The target is large ribosomal subunit protein uL13 from Candidatus Heimdallarchaeota archaeon LC_3.

Target sequence: MTLVIDATNMVLGRMATQTASILLEKKPSLTVASKEGNIDIKPTEHKKVYIINADKAVISGNPLTTTKRYLERIHKKTNTNPRRGPFHPRTPENIVKRAVRGMVPHRQYTGKKALGKLKVFVGTPSFLEETETIHFSDADASKFNCKRIFVGELARRIGSYRSRPLTVDKKVL

Starting minibinder sequence: GMTEDELYDLLDERLGQPMEMTAEDAREAAKEALRAYKEAGSDDGYFLFDIDMRLNYFDIDIDEVIAEQ

Computed backbone of the complex, before any changes:
Amino acid sequence: MTLVIDATNMVLGRMATQTASILLEKKPSLTVASKEGNIDIKPTEHKKVYIINADKAVISGNPLTTTKRYLERIHKKTNTNPRRGPFHPRTPENIVKRAVRGMVPHRQYTGKKALGKLKVFVGTPSFLEETETIHFSDADASKFNCKRIFVGELARRIGSYRSRPLTVDKKVL
Amino acid sequence: GMTEDELYDLLDERLGQPMEMTAEDAREAAKEALRAYKEAGSDDGYFLFDIDMRLNYFDIDIDEVIAEQ
């Protein structure tokens, strides 16, 4: 009833798409990789989906521009759209969950139900240490020749700026 | 311009199922979403993050797509 996805070296966008497909039960079955070899899973049999090692997922693209873009947006005040709330994904867990959220119709009942099945962790929580993990071969970063940054490193860069102002030191009145 | 909800609806419609698209179609969908974003005057970084993640599926650099606009 439980599926455990190891995010280590998974390209975030590819892993999120595959995870969303599972959460939405888009296919009757699919083949995934595990340490013991390839296994078949049936999405309807998994009432809980876990992503572990969220900090070891990667975002493809230029690390410097990726980091600057997210830092810039975090420092700006959000616009006045109250339906969105003040959600700023700064932790690896929230960054990964946000990526999956963007692949489901999260404002609809079916999307909310699908996301409710998902939990994301940095590292491996103790209650999952004995559970076999899977990964998506199509998401493995080793198969792609692109620049990338670990989600954990992005999260550290985003979080570390909070102890020091990044705005210009001019008076802002 | 579009509201924030309309922007997300557009993105979900045009680029919501990356696994079923070609890279060329995804790039064009991202351009449409970025154009709508700019025309709406949005500064919603979450919208850009959502585009970035979908383009990551194809190893397309969002900065290149933005520069083409």
């Amino acid at each position: 009833m439980t599926l455990v996805i190891d995010a280590t070296n998974m390209v975030l966008g590819r892993m999120a798409t595959q995870t969303a497909s599972i959460l939405l039960e888009k296919k009757p079955s699919l083949t995934v990789a595990s340490k013991e070899g390839n296994i078949d899973i049936k999405p309807t049999e998994h009432k809980k989906v876990y992503i572990i090692n969220a900090d070891k997922a990667v975002i493809s693209g230029n690390p410097l521009t990726t980091t600057k873009r997210y830092l810039e947006r975090i420092h700006k005040k959000t616009n006045t759209n109250p339906r969105r709330g003040p959600f700023h994904p700064r932790t690896p867990e929230n960054i990964v969950k946000r990526a999956v959220r963007g692949m489901v119709p999260h404002r609809q009942y079916t999307g909310k139900k699908a996301l409710g099945k998902l939990k994301v962790f940095v590292g491996t929580p103790s209650f999952l240490e004995e559970t076999e993990t899977i990964h998506f071969s199509d998401a493995d970063a080793s198969k792609f020749n692109c620049k990338r940054i670990f989600v954990g490193e992005l999260a550290r860069r985003i979080g570390s700026y909070r102890s020091r102002p990044l705005t210009v030191d001019k008076k802002v009145l | 311009g579009m509201t924030e909800d309309e922007l997300y609806d557009l993105l979900d419609e045009r680029l919501g199922q990356p696994m079923e698209m070609t890279a060329e179609d995804a790039r064009e969908a991202a351009k449409e979403a970025l154009r709508a974003y700019k025309e709406a005057g949005s500064d919603d970084g979450y919208f850009l993050f959502d585009i970035d993640m979908r383009l990551n599926y194809f190893d397309i650099d969002i900065d290149e797509v933005i520069a083409e606009q």

All structures and binding changes here are predictions from a computational model, not measurements.

The first variant, S42R/N56F, is predicted to impair binding severely. In the parent sequence, binder loop residue S42 has no stable contact, while N56 in helix 3 rests against target G13 and hydrogen bonds to target S60. The variant cannot be placed reliably. A phenyl ring may not fit that polar site, but the effects of the mutations cannot be separated here.

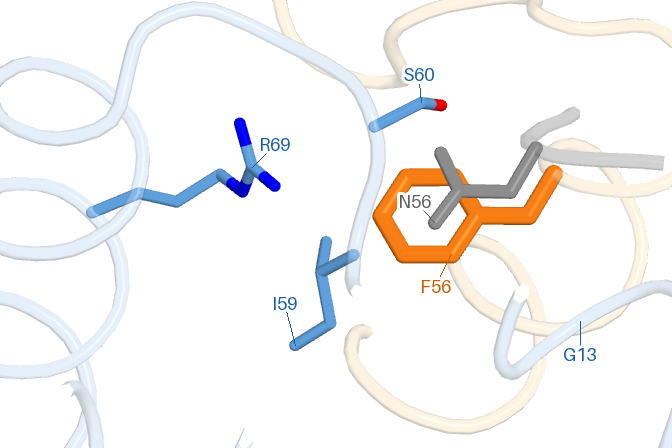
Binder N56F is shown with the old side chain in gray, the new one in orange, and target G13, I59, S60 and R69 in blue. These views use one predicted model apiece and draw its polar contacts as dashes; the text goes by what most predictions agree on, which may be fewer bonds.

F47Y, in binder helix 3, is predicted to leave binding about the same. The phenylalanine makes no lasting contact and the tyrosine only grazes target R98, so the added hydroxyl seems to find little to do. The parent sequence stays.

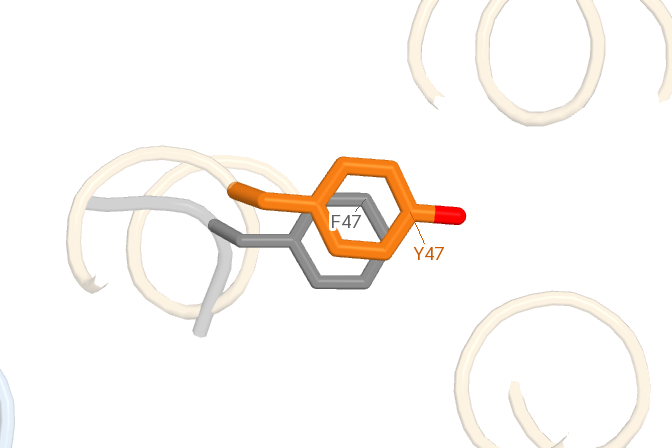
Binder F47Y is shown with no target residue near enough to draw.

Y46Q/I62E is predicted to impair binding. Binder Y46, in helix 3, lies against target F87, H88, P89 and R98 and hydrogen bonds to the target backbone, whereas I62 in helix 4 only brushes target R69. The variant has no dependable pose. Losing the broad aromatic surface is a plausible cause, though I62E may contribute.

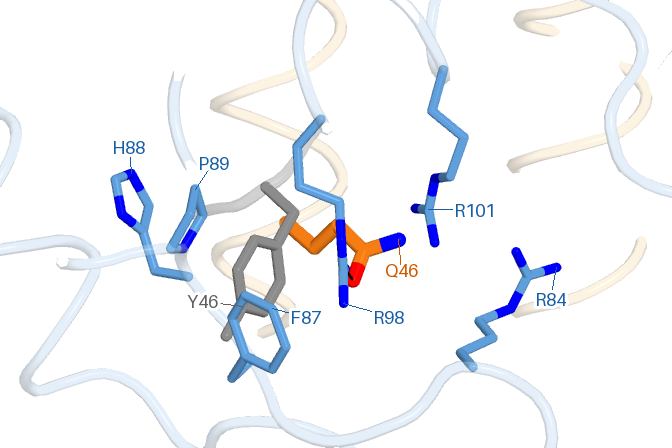
Binder Y46Q is shown among target R84, F87, H88, P89 and R98.

With D43E/R54I, the prediction is impaired binding. Binder loop residue D43 scarcely reaches target R73, but R54 in helix 3 hydrogen bonds to the backbone of target G102 and leans on M103. An isoleucine side chain cannot make that bond. This may explain the loss, although the mutations come together and the new pose is uncertain.

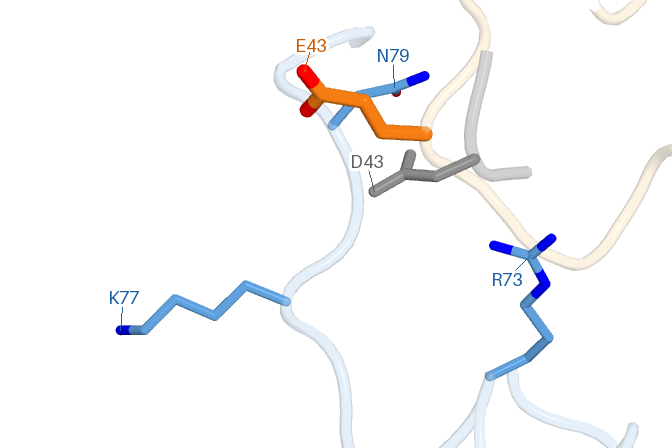
Binder D43E is overlaid on the parent pose near target R73, K77 and N79.

D12N, in binder helix 1, is predicted to impair binding greatly. D12 has only a glancing contact with target R107, and the variant cannot be positioned with confidence, so contacts do not explain so large an effect. Asparagine keeps the size but removes the charge, which suggests a role for longer-range attraction to this arginine-rich surface.

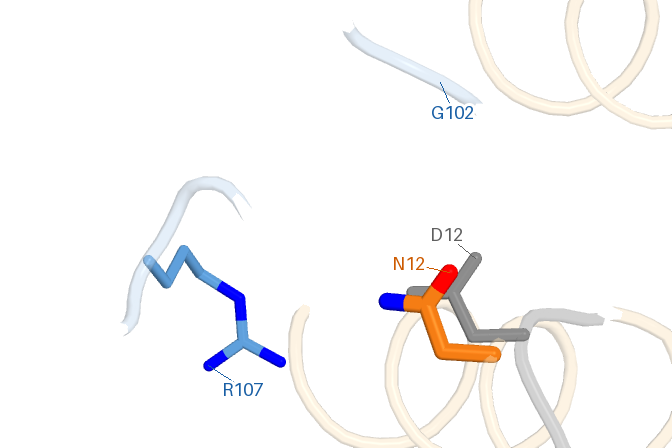
Binder D12N is shown with target G102 and R107.

The binder loop mutation P18S is predicted to impair binding. Proline sits against target M103, and no reliable pose emerges with serine. The ring may supply both a nonpolar contact and a backbone restraint that a small, polar residue lacks.

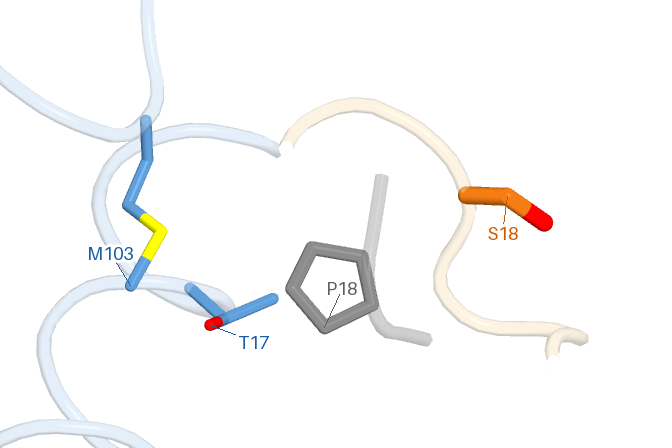
Binder P18S is overlaid on the parent pose beside target T17 and M103.

For Y37D, in binder helix 2, predicted binding hardly changes. The tyrosine's hydrogen bond to target R73 disappears, and aspartate finds no steady partner. That bond appears dispensable, and an added negative charge evidently does not help everywhere. The mutation is not kept.

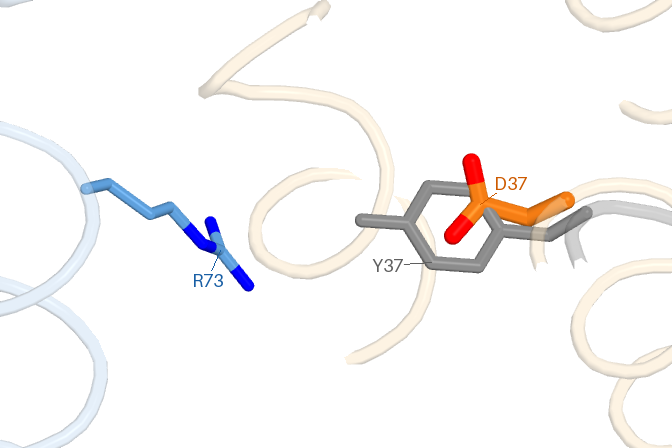
Binder Y37D is shown beside target R73.

D59Q, in the binder loop after helix 3, is predicted to improve binding greatly. Aspartate forms a salt bridge with target R14, while glutamine instead lies against target F144. Elsewhere, binder E4 gains a hydrogen bond to target N81, binder Y46 trades a bond to the backbone of target F87 for one to P86, and binder D9 loses its salt bridge to target R107. A longer, neutral side chain may suit the aromatic neighbor better, though these wider shifts could also matter. This variant becomes the parent sequence.

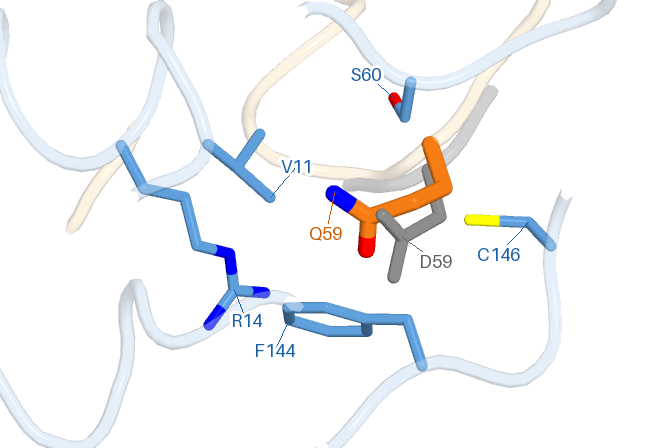
Binder D59Q is shown with target V11, R14, S60, F144 and C146.

Q17N/D52E is predicted to improve binding. Binder loop position 17 stays marginal, skimming target K26 and now T17. In helix 3, binder D52 forms salt bridges with target R69 and R73; glutamate keeps them and also rests against and hydrogen bonds to target Y70. Its extra methylene plausibly gives a better reach, but neither mutation is tested alone. Both are carried forward.

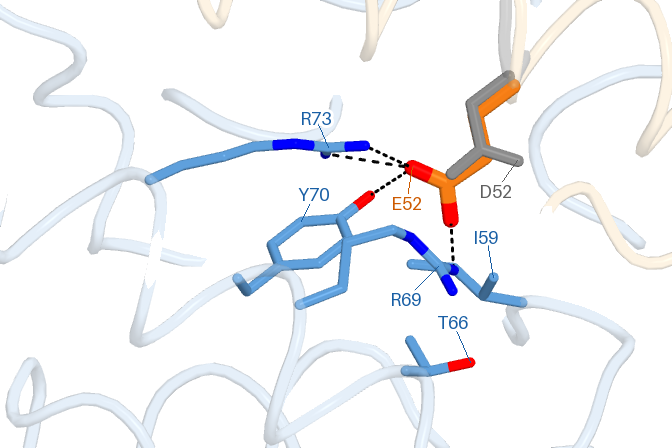
Binder D52E is shown with target T66, R69, Y70 and R73.

D5E/E52D is predicted to impair binding sharply. In helix 1, binder D5 forms salt bridges with target R83 and R107, whereas E5 merely brushes R107. Shortening binder E52 preserves its salt bridges but gives up target Y70. Both mutations conserve charge, so geometry seems to matter, although their shares of the loss are unknown.

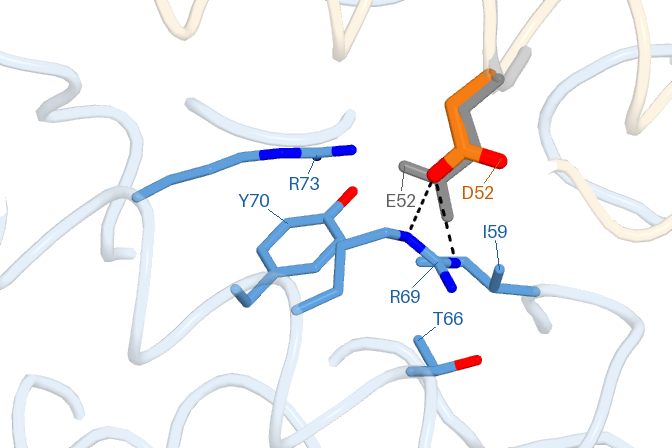
Binder E52D is shown with target T66, R69, Y70 and R73.

N56F on its own is predicted to impair binding severely. Binder N56 hydrogen bonds to the backbone of target G13 and S60 and to the S60 side chain, while the variant has no trustworthy pose. This mutation is therefore damaging without S42R, probably because the ring is bulky and cannot replace those bonds.

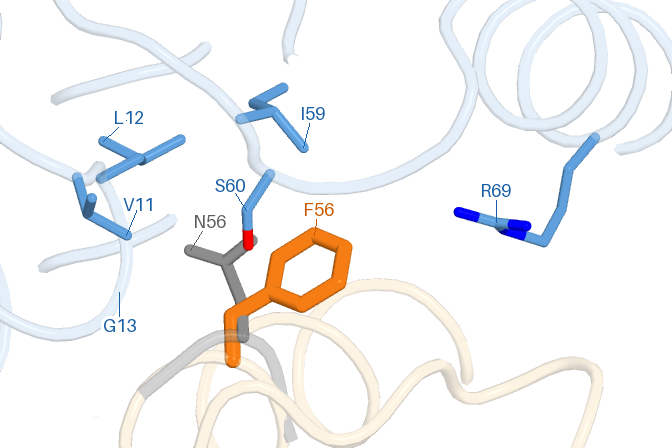
Binder N56F is shown among target V11, L12, G13, I59 and S60.

N56D is predicted to improve binding. The binder's aspartate retains the contacts with target G13 and S60 and adds a hydrogen bond to the backbone of target L12. A carboxylate accepts hydrogen bonds at both oxygens, so it likely matches a cluster of backbone NH groups better than a similarly sized amide. D56 joins the parent sequence.

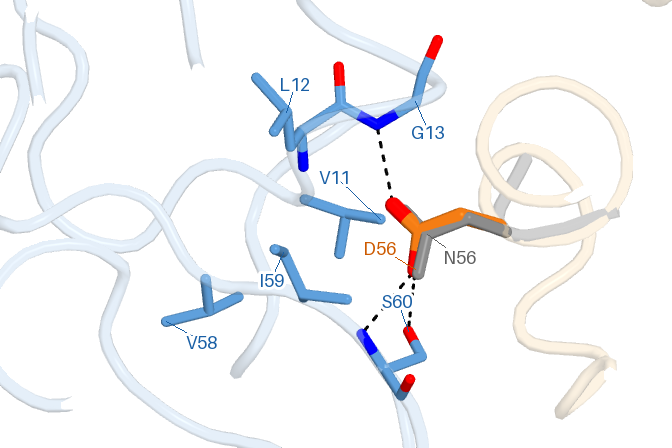
Binder N56D is shown among target V11, L12, G13, I59 and S60.

For Q59M/I62D, binding is predicted to be heavily impaired. At binder position 59, methionine stays against target S60 and F144 but exchanges C146 for V11. Binder D62 keeps the isoleucine's contact with target R69 and adds a salt bridge. However, hydrogen bonds vanish between binder E52 and target Y70 and between binder Y46 and target P86. These losses may outweigh the new ion pair, and either mutation could be responsible.

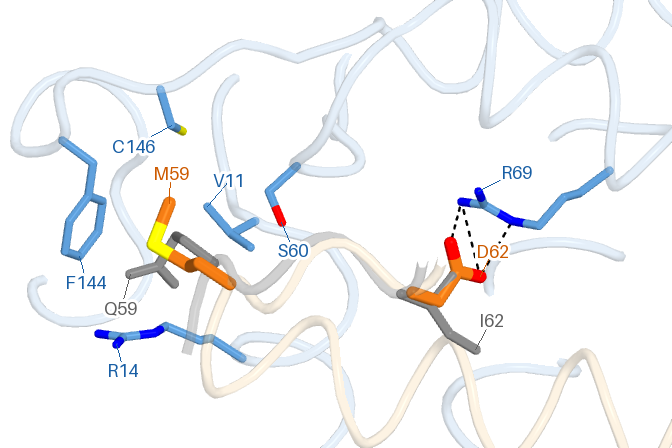
Binder Q59M/I62D is shown with target V11, S60, R69, F144 and C146.

D12E leaves predicted binding essentially unchanged and is not adopted. The binder residue swaps a faint contact with target R107 for one with P105. Since glutamate is tolerated and asparagine is not, charge probably matters more than length here.

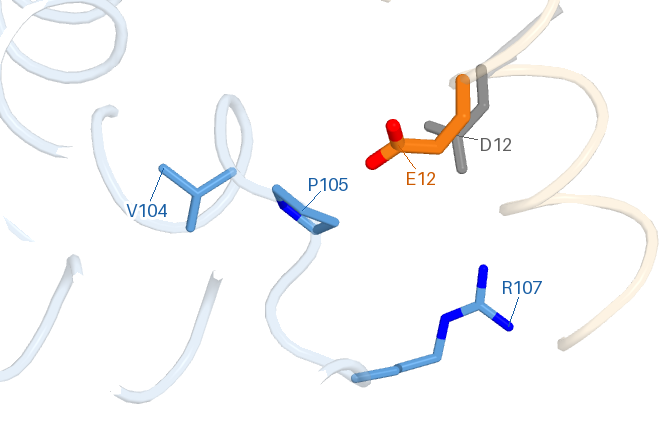
Binder D12E is shown near target V104, P105 and R107.

D56L is predicted to impair binding strongly. The binder aspartate's hydrogen bonds to target L12, G13 and S60 give way to fleeting contacts. Leucine is much closer to aspartate in shape than phenylalanine is, so the series points to a need for hydrogen-bond acceptors as well as a compact size.

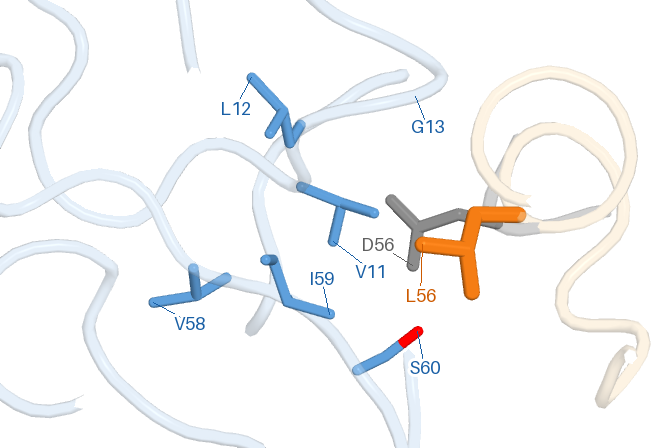
Binder D56L is shown among target V11, L12, G13, I59 and S60.

E20K/D43N, in the binder's loops, has little predicted effect on binding. Position 20 makes no persistent contact with either charge. Binder D43 hydrogen bonds to target T78, while N43 only skims K76 and T78. Both positions appear peripheral, and the parent sequence is retained.

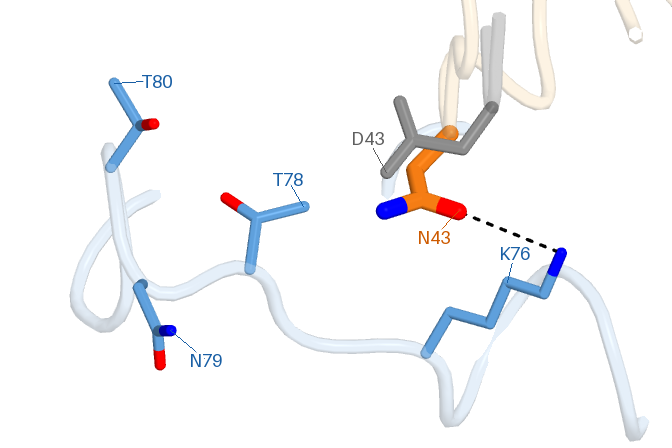
Binder D43N is shown with target K76, T78, N79 and T80.

E4V/Y57E is predicted to impair binding by a wide margin. In helix 1, binder position 4 loses only a slight contact with target N81. In helix 3, binder Y57 covers target G13, R14 and T17, whereas glutamate keeps just the R14 contact, including the hydrogen bond from its own backbone. The missing ring is the likelier cause, though it is not isolated.

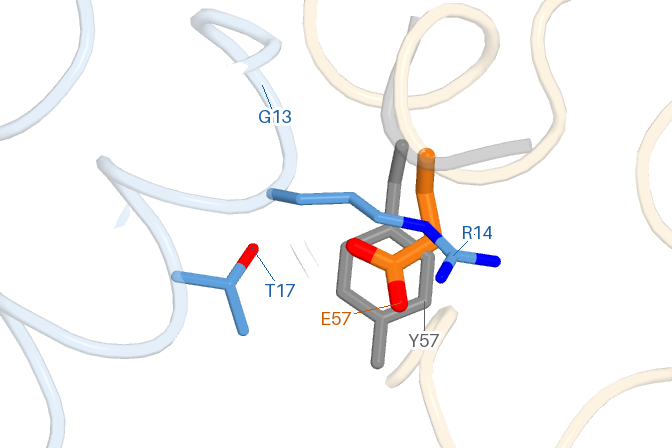
Binder Y57E is shown with target G13, R14 and T17.

The best design overall carries Q17N/D52E/N56D/D59Q, which together are predicted to improve binding greatly over the start.

Final sequence: GMTEDELYDLLDERLGNPMEMTAEDAREAAKEALRAYKEAGSDDGYFLFDIEMRLDYFQIDIDEVIAEQ

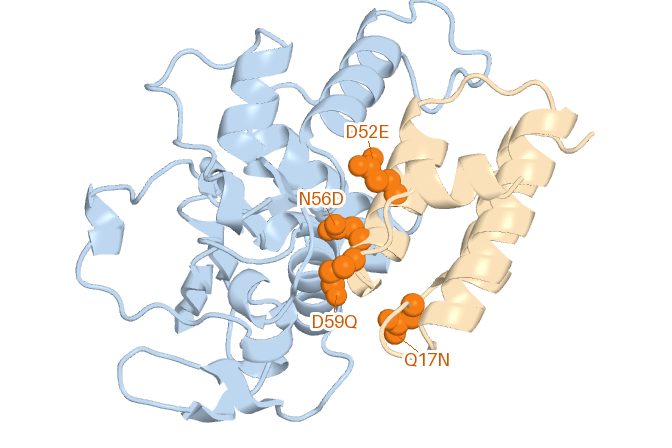
The final complex is shown with the target in pale blue, the binder in pale orange, and the side chains changed from the start as orange spheres.

The predictions favor a binder whose helix 3 carries the interface. Position 56 needs a small hydrogen-bond acceptor, preferably aspartate, facing the backbone of target L12, G13 and S60. Nearby, glutamine is favored over aspartate at binder position 59, against target F144. Glutamate at binder position 52 reaches target R69, Y70 and R73, although its support comes from paired mutations, as does the case for the aromatic rings of binder Y46 and Y57 and for R54. Binder F49 and M53 provide nonpolar contacts around target A99, and binder D50 pairs with target R98, but these positions are untested.

Elsewhere on the binder, the predictions favor keeping proline at 18, a negative charge at 12 and, less certainly, aspartate at 5, while positions 20, 37, 43 and 47 tolerate the mutations tried. They argue against hydrophobic residues at 56, against stripping the rings from 46 and 57, and against adding acidic residues merely because the target is rich in arginine.